# Mutating a nanobody against a glycine cleavage H protein

The target is a probable glycine cleavage system H protein: MGEVPDDLRYTAEHEWVREEGEEVTIGITDFAQNALTEVVWVELPEIGSNVEEMEAFASVESVKSVSEIYAPVAGSVSNINQSLEESPEKINEDPYGSGWICKITVHGGLNPDILLDAASYSALIED

The starting nanobody, numbered sequentially rather than by an antibody scheme, is: QVQLVESGGGLVQAGGSLRLSCTASGRTDSILIVAWFRQAPGKERDRVSAIFFDSGRTWYHDSVKGRFTISRDNAKNTVYLQMNSLKPEDTAVYYCAAIARSDDEDEKPKWYWGQGTQVTVSS

Co-folded model of the target and the binder:
């Protein structure tokens, strides 16, 4: 079980969401980065692209496996963490901080049916 | 632990072609990915293309798709970047980089970088 900050929202696919006005910041959880092990490659989305809710739009590859990253909201990509191209290990080292992946300008609000609070997400990964 | 040497850069007219080579030495069996990066004057270094050693999968930046082809010759420990239909915007120092598996100690996989080779595309 990994760290689960109580001020974020989460998907069942192990993305975290930080809401800041009309924009959200997205990354993968501490649980997800632990399961992946050492991250070596990140495929970032294109700034300006539109994404649908729960569309696969980015990916993270480790020495062990590859995981798709699903968009937790519908919107347009407003920023990317380009430093992950040369420093993908930031995802392992600081998944909720410097390991952020992208920001999305939200086009219709957040869907409470797919976004979990920290307690619900913690229960999901508890086994 | 991995050393990389680029070659094949030079001056070419727009529309022309060049083939870059990246020859690896040292612990080459630990290499996971070889990628080409480029840095144009006054700009940050950007990813251009990559080849994944375990699967053979390739990746291309959208600006080079259809014009550049990355390939690998395992017998020579060499990765090639075939650059066709070159544009003045492709002018940059091109770097070969490899990420390699550590030996399972406390070390993380890390990028090893070549010295770079200049590509200049004149109009």
């Amino acid at each position: 079980m990994g760290e689960v900050p109580d001020d974020l929202r989460y998907t069942a696919e192990h993305e975290w969401v930080r809401e800041e006005g009309e924009e959200v910041t997205i990354g993968i959880t501490d649980f997800a980065q632990n399961a992946l092990t050492e991250v070596v490659w990140v495929e970032l989305p294109e700034i300006g692209s539109n994404v649908e809710e729960m569309e696969a739009f980015a990916s993270v590859e480790s020495v062990k496996s590859v995981s798709e990253i699903y968009a937790p909201v519908a919107g347009s990509v407003s920023n990317i963490n380009q430093s992950l191209e040369e420093s993908p290990e930031k995802i392992n080292e600081d998944p909720y901080g410097s390991g952020w992946i992208c920001k999305i300008t939200v086009h219709g609000g957040l869907n409470p049916d797919i976004l979990l609070d920290a307690a619900s997400y913690s229960a999901l990964i508890e086994d | 632990q991995v050393q990389l040497v680029e070659s094949g850069g030079g001056l070419v007219q727009a529309g022309g072609s060049l083939r870059l080579s990246c020859t690896a030495s040292g612990r080459t069996d630990s290499i996971l990915i070889v990628a080409w990066f480029r840095q144009a004057p006054g700009k940050e270094r950007d990813r251009v293309s990559a080849i994944f050693f375990d699967s053979g999968r390739t990746w291309y930046h959208d600006s080079v798709k259809g014009r550049f082809t990355i390939s690998r010759d395992n017998a020579k420990n060499t990765v090639y970047l075939q650059m066709n239909s070159l544009k003045p915007e492709d002018t940059a120092v091109y770097y070969c980089a490899a990420i390699a598996r550590s030996d399972d100690e406390d070390e993380k996989p890390k990028w090893y970088w070549g010295q770079g080779t200049q590509v200049t595309v004149s109009s």

All structures and binding effects here are computed estimates that only experiments could confirm.

## CDR3 beside the target's glutamates

The first variant changes nanobody lysine 108 to arginine, and computed binding goes up. Lys108 only grazes target Glu93, whereas Arg108 rests against target Glu38 and Asn92. Arginine keeps the positive charge that suits this acidic surface, and its longer reach and broad, flat tip probably provide more contact. This becomes the best design so far.

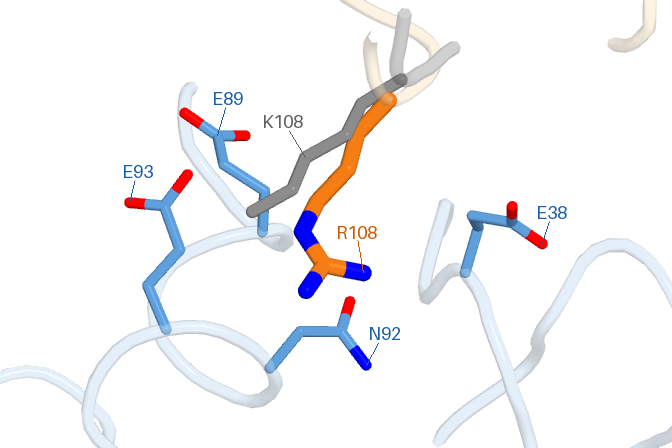
Lysine 108 (gray) to arginine (orange), with target Glu38, Glu89, Asn92 and Glu93 in blue. Dashes in these pictures mark polar contacts in a single prediction; the text follows the consensus of the predictions, so the two can differ.

Next, glycine 56 goes to aspartate, aspartate 104 to serine and tryptophan 111 to phenylalanine. Computed binding rises again. Positions 56 and 104 have no stable target contact before or after. At 111, tryptophan lies against target Trp41, while the smaller phenylalanine settles on target Glu86 and Pro88, where proline offers a good surface for an aromatic ring. In CDR2, Trp59 gains a hydrogen bond to target Glu43 as Arg57 loses its salt bridge to that residue. No single mutation can be credited, and all three are carried forward.

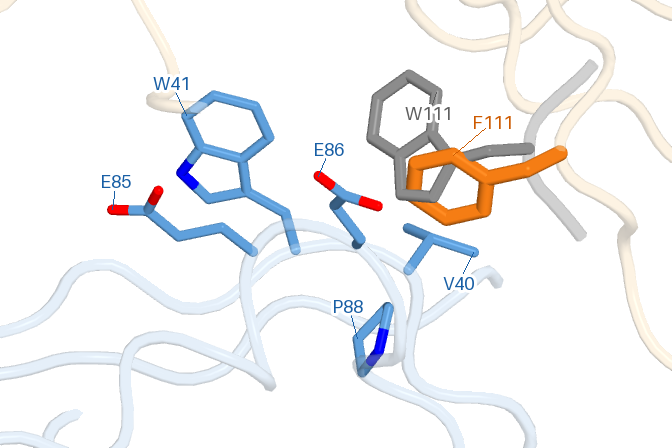
Tryptophan 111 to phenylalanine, with target Val40, Trp41, Glu85, Glu86 and Pro88.

## CDR1 and CDR2 around target Trp41

Changing arginine 57 to tyrosine, tryptophan 59 to aspartate and phenylalanine 111 to leucine sends computed binding sharply down, leaving no reliable bound structure. In the best design so far, Arg57 forms a salt bridge with target Glu61, Trp59 covers target Trp41 and bonds to Glu43, and Phe111 sits on target Glu86 and Pro88. The variant removes a positive charge and two aromatic side chains and puts an acid near glutamates, any of which could hurt.

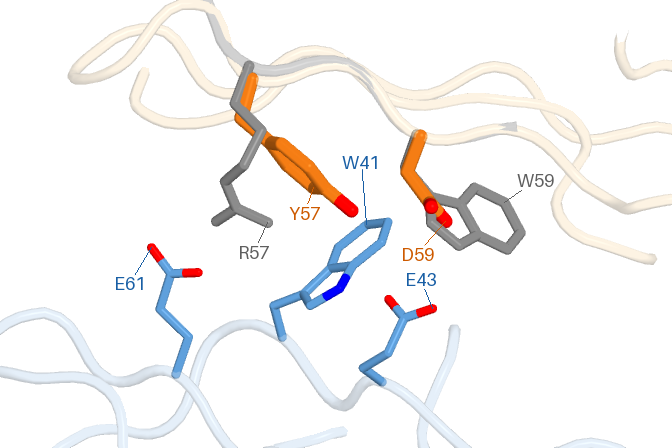
Tryptophan 59 to aspartate and arginine 57 to tyrosine, overlaid on the earlier pose, with target Trp41, Glu43 and Glu61.

Another variant combines leucine 32 to alanine, isoleucine 33 to phenylalanine and phenylalanine 52 to tyrosine. Computed binding falls steeply, and the nanobody cannot be placed with confidence. Leu32 normally brushes target Val40 and Val63, Ile33 fits against target Val40 and Trp41, and Phe52 meets target Trp41 and Glu61. Extra bulk at 33 or 52 may crowd this hydrophobic patch.

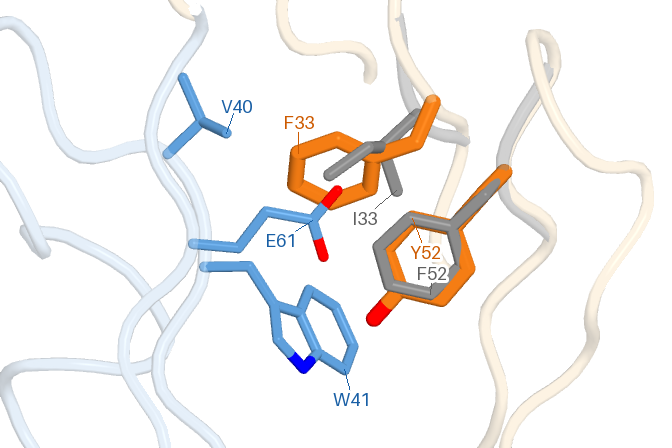
Phenylalanine 52 to tyrosine and isoleucine 33 to phenylalanine, overlaid on the earlier pose, with target Val40, Trp41 and Glu61.

With leucine 32 to valine alone, computed binding goes down. The shorter side chain still grazes target Val40 but no longer reaches Val63. Even a light hydrophobic contact seems to count, although valine might also alter the shape of CDR1. Leu32 stays.

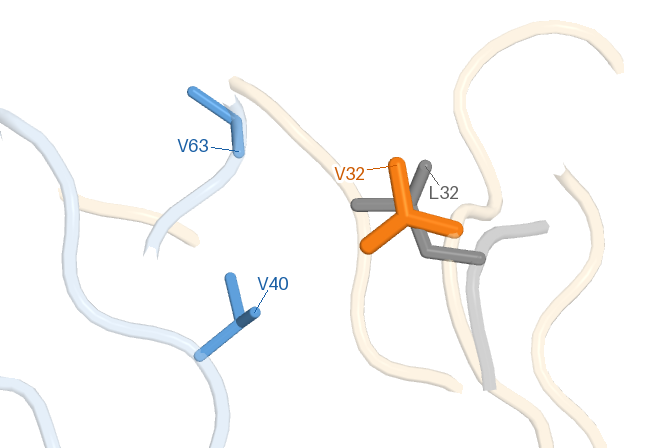
Leucine 32 to valine, with target Val40 and Val63.

Leucine 32 to proline, phenylalanine 52 to tyrosine and arginine 57 to leucine together lower computed binding greatly, and no dependable complex emerges. Leucine cannot reproduce the salt bridge from Arg57 to target Glu61. Proline may also distort CDR1, and tyrosine adds a hydroxyl to the ring that lies on target Trp41.

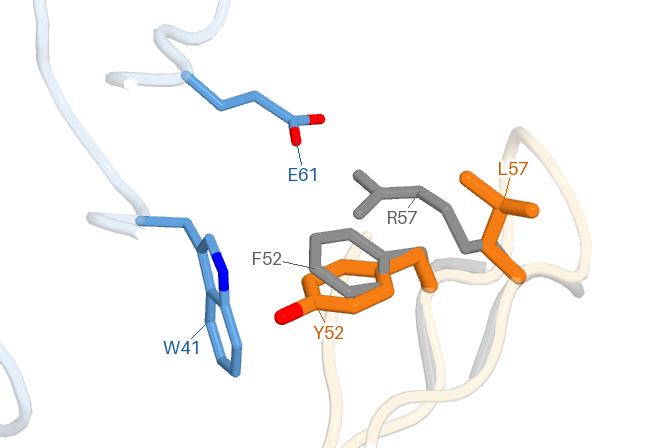
Phenylalanine 52 to tyrosine and arginine 57 to leucine, overlaid on the earlier pose, with target Trp41 and Glu61.

When leucine 32 goes to tyrosine, alanine 50 to valine and tryptophan 59 to leucine, computed binding drops heavily and the binding mode becomes uncertain. Ala50 and Trp59 both contact target Trp41. Valine may be too large for the space alanine occupies, while leucine offers neither tryptophan's broad face nor its hydrogen bond to target Glu43.

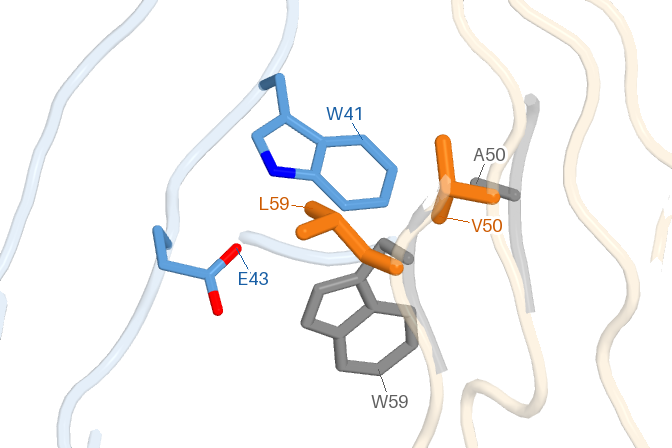
Tryptophan 59 to leucine and alanine 50 to valine, overlaid on the earlier pose, with target Trp41 and Glu43.

The next variant takes leucine 32 to proline, phenylalanine 52 to arginine and arginine 108 to isoleucine. Computed binding goes far down, with no trustworthy placement. Charge replaces the ring beside target Trp41, and a short hydrocarbon replaces the arginine beside target Glu38 and Asn92. Both look like chemical mismatches, though the proline could contribute too.

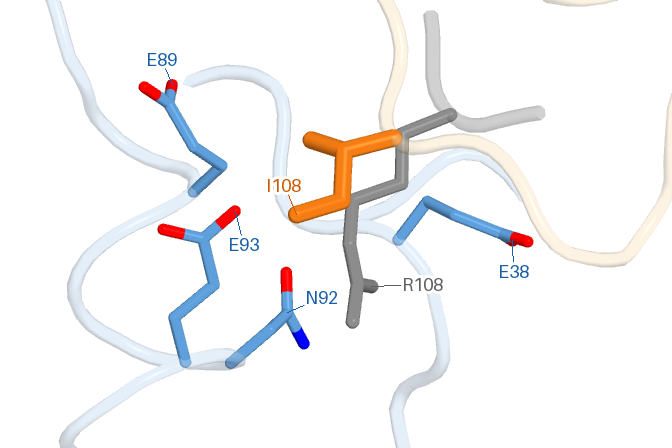
Arginine 108 to isoleucine, overlaid on the earlier pose, with target Glu38, Glu89, Asn92 and Glu93.

Combining leucine 32 to tyrosine, alanine 50 to glutamine and arginine 101 to valine produces a large fall in computed binding and no convincing complex. Glutamine plausibly crowds target Trp41, as valine may have done, and tyrosine adds bulk near target Val40 and Val63. Arg101 has no stable contact here, but its removal costs a positive charge against an acidic target.

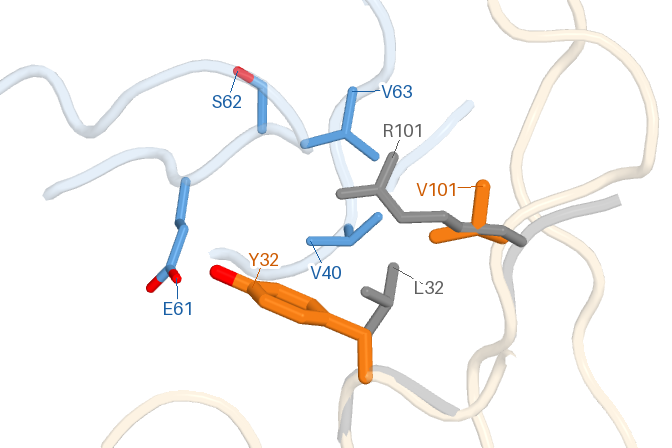
Leucine 32 to tyrosine and arginine 101 to valine, overlaid on the earlier pose, with target Val40, Glu61, Ser62 and Val63.

Phenylalanine 53 to tryptophan leaves computed binding about the same. Neither ring engages the target steadily, and neighbouring Phe52 loses its contact with target Glu61 at no evident cost. The best design so far keeps Phe53.

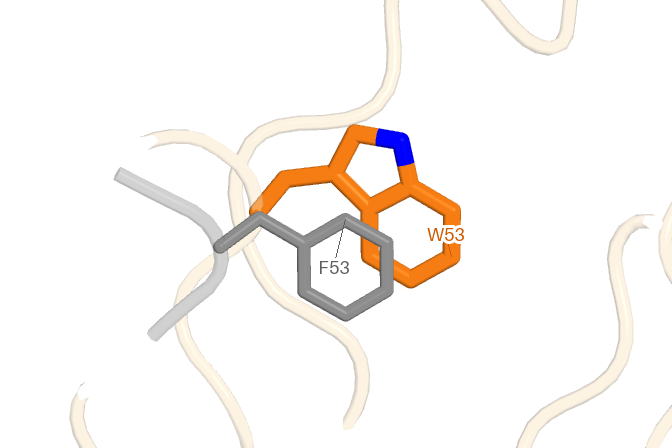
Phenylalanine 53 to tryptophan, with no target residue close enough to draw.

## CDR3 and CDR2 around target Glu38 and Val40

Phenylalanine 53 to tryptophan now joins isoleucine 99 to leucine and aspartate 103 to serine, and computed binding goes up. Leu99 rests on target Val40 just as Ile99 does, while positions 53 and 103 remain without stable contacts. Elsewhere, Arg101 gains a salt bridge to target Glu38, and Asp62 no longer sits near the like charge of target Glu46. Phe52 loses contact with target Glu61, and Pro109 with target Val40.

Since Trp53 alone changes little, the CDR3 mutations are the likelier cause, perhaps by reshaping the loop and reducing its negative charge. All three are kept in the new best design so far.

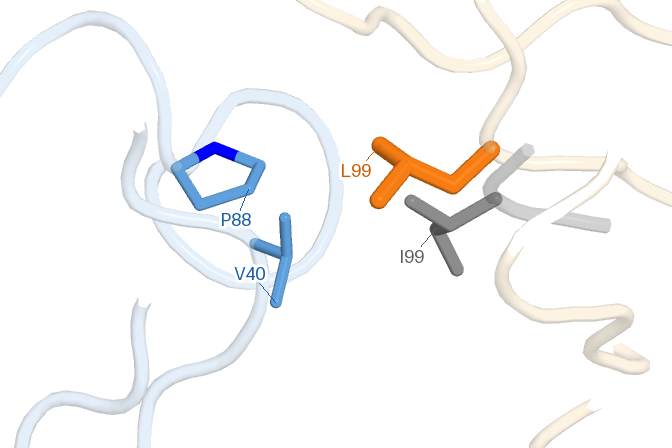
Isoleucine 99 to leucine, with target Val40 and Pro88.

Reverting leucine 99 to isoleucine, arginine 108 to lysine and phenylalanine 111 to tryptophan brings computed binding down. Position 99 still meets target Val40, and Pro109 regains it. However, Lys108 contacts target Glu38 instead of Asn92, and Trp111 only skims the target around Glu86 and Pro88, where phenylalanine sits firmly. Arg45 also loses a backbone hydrogen bond to target Gln82. The larger ring may simply fit less well.

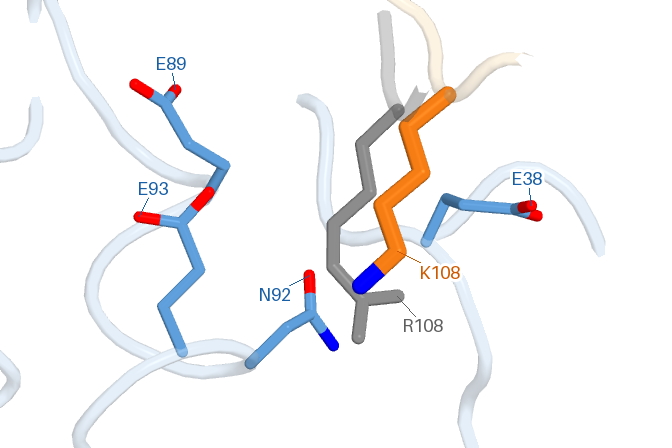
Arginine 108 to lysine, with target Glu38, Glu89, Asn92 and Glu93.

With serine 104 to aspartate, arginine 108 to lysine and phenylalanine 111 to tryptophan, computed binding drops sharply. Lys108 and Trp111 make only glancing contacts, Arg47 loses its salt bridge to target Glu85, and Asp62 again approaches target Glu46. Asp104 has no stable contact, so any effect it has is probably indirect, through charge or loop shape.

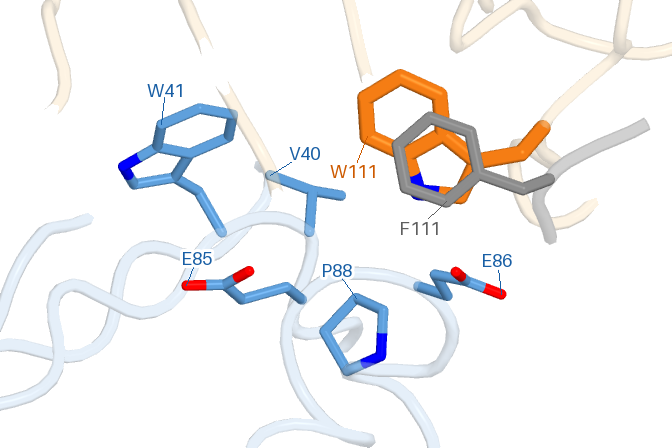
Phenylalanine 111 to tryptophan, with target Val40, Trp41, Glu85, Glu86 and Pro88.

Changing phenylalanine 52 to isoleucine, leucine 99 to glycine and proline 109 to alanine takes computed binding far down and leaves the complex poorly defined. These positions contact target Trp41, Val40 and Glu38, respectively. Each loses side-chain surface, and adding glycine while removing proline probably loosens CDR3.

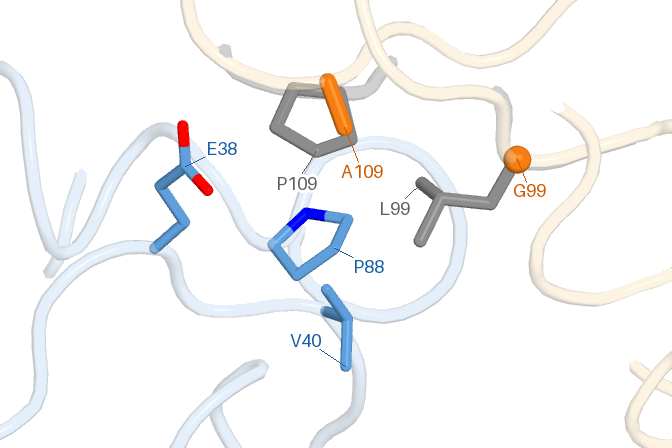
Proline 109 to alanine and leucine 99 to glycine, overlaid on the earlier pose, with target Glu38, Val40 and Pro88.

A variant with tryptophan 59 to tyrosine, proline 109 to aspartate and phenylalanine 111 to serine shows a steep decline in computed binding, again without a reliable structure. Aspartate brings negative charge to the position beside target Glu38, and serine removes the ring on target Glu86 and Pro88. Tyrosine may not reproduce Trp59's contacts with target Trp41 and Glu43, but its share of the loss is unknown.

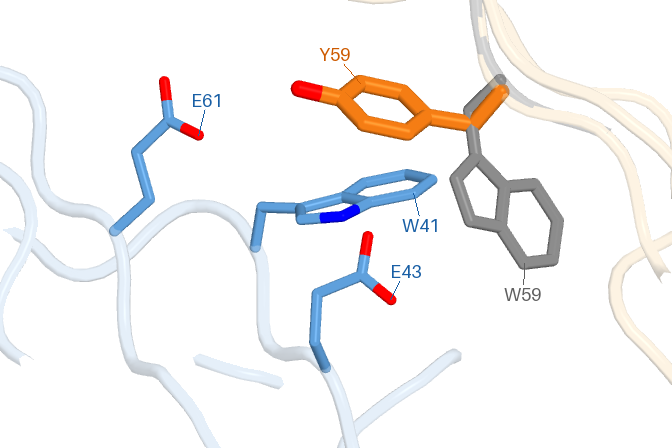
Tryptophan 59 to tyrosine, overlaid on the earlier pose, with target Trp41, Glu43 and Glu61.

## The interface as a whole

The best design overall carries Trp53, Asp56, Leu99, Ser103, Ser104, Arg108 and Phe111. Its computed binding is far above the starting nanobody's, and its interface is predicted with confidence.

Its sequence is: QVQLVESGGGLVQAGGSLRLSCTASGRTDSILIVAWFRQAPGKERDRVSAIFWDSDRTWYHDSVKGRFTISRDNAKNTVYLQMNSLKPEDTAVYYCAALARSSSEDERPKFYWGQGTQVTVSS

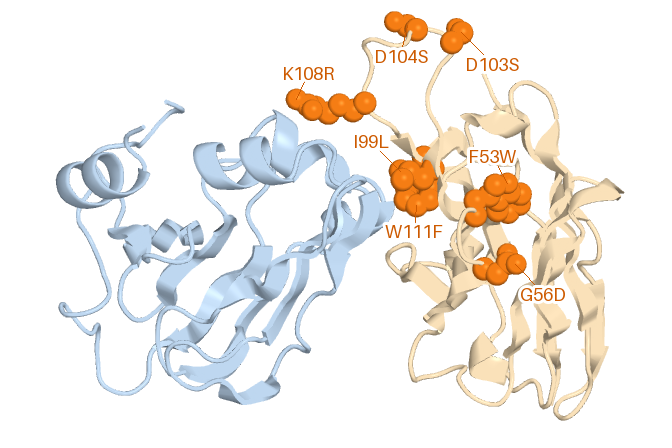
The final complex, with the target pale blue, the nanobody pale orange and side chains that differ from the start as orange spheres.

The predictions favor a close hydrophobic fit around target Val40 and Trp41. The nanobody supplies it with aliphatic Leu32, Ile33 and Leu99, small Ala50, and aromatic Phe52 and Trp59, the last also bonding to target Glu43. Nearby, nanobody Phe37, Phe111 and Trp113 cover target Glu86, with phenylalanine apparently fitting position 111 better than tryptophan.

Around that core, they favor arginines. Nanobody Arg45, Arg47, Arg57 and Arg101 pair with target Glu86, Glu85, Glu61 and Glu38, respectively, and Arg108 is preferred to lysine beside target Asn92.

The predictions argue against shortening nanobody Leu32 to valine. More tentatively, because these mutations come in groups, they discourage enlarging Ala50, replacing the aromatics at 52 and 59, loosening CDR3, or adding acidic residues that face this glutamate-rich surface.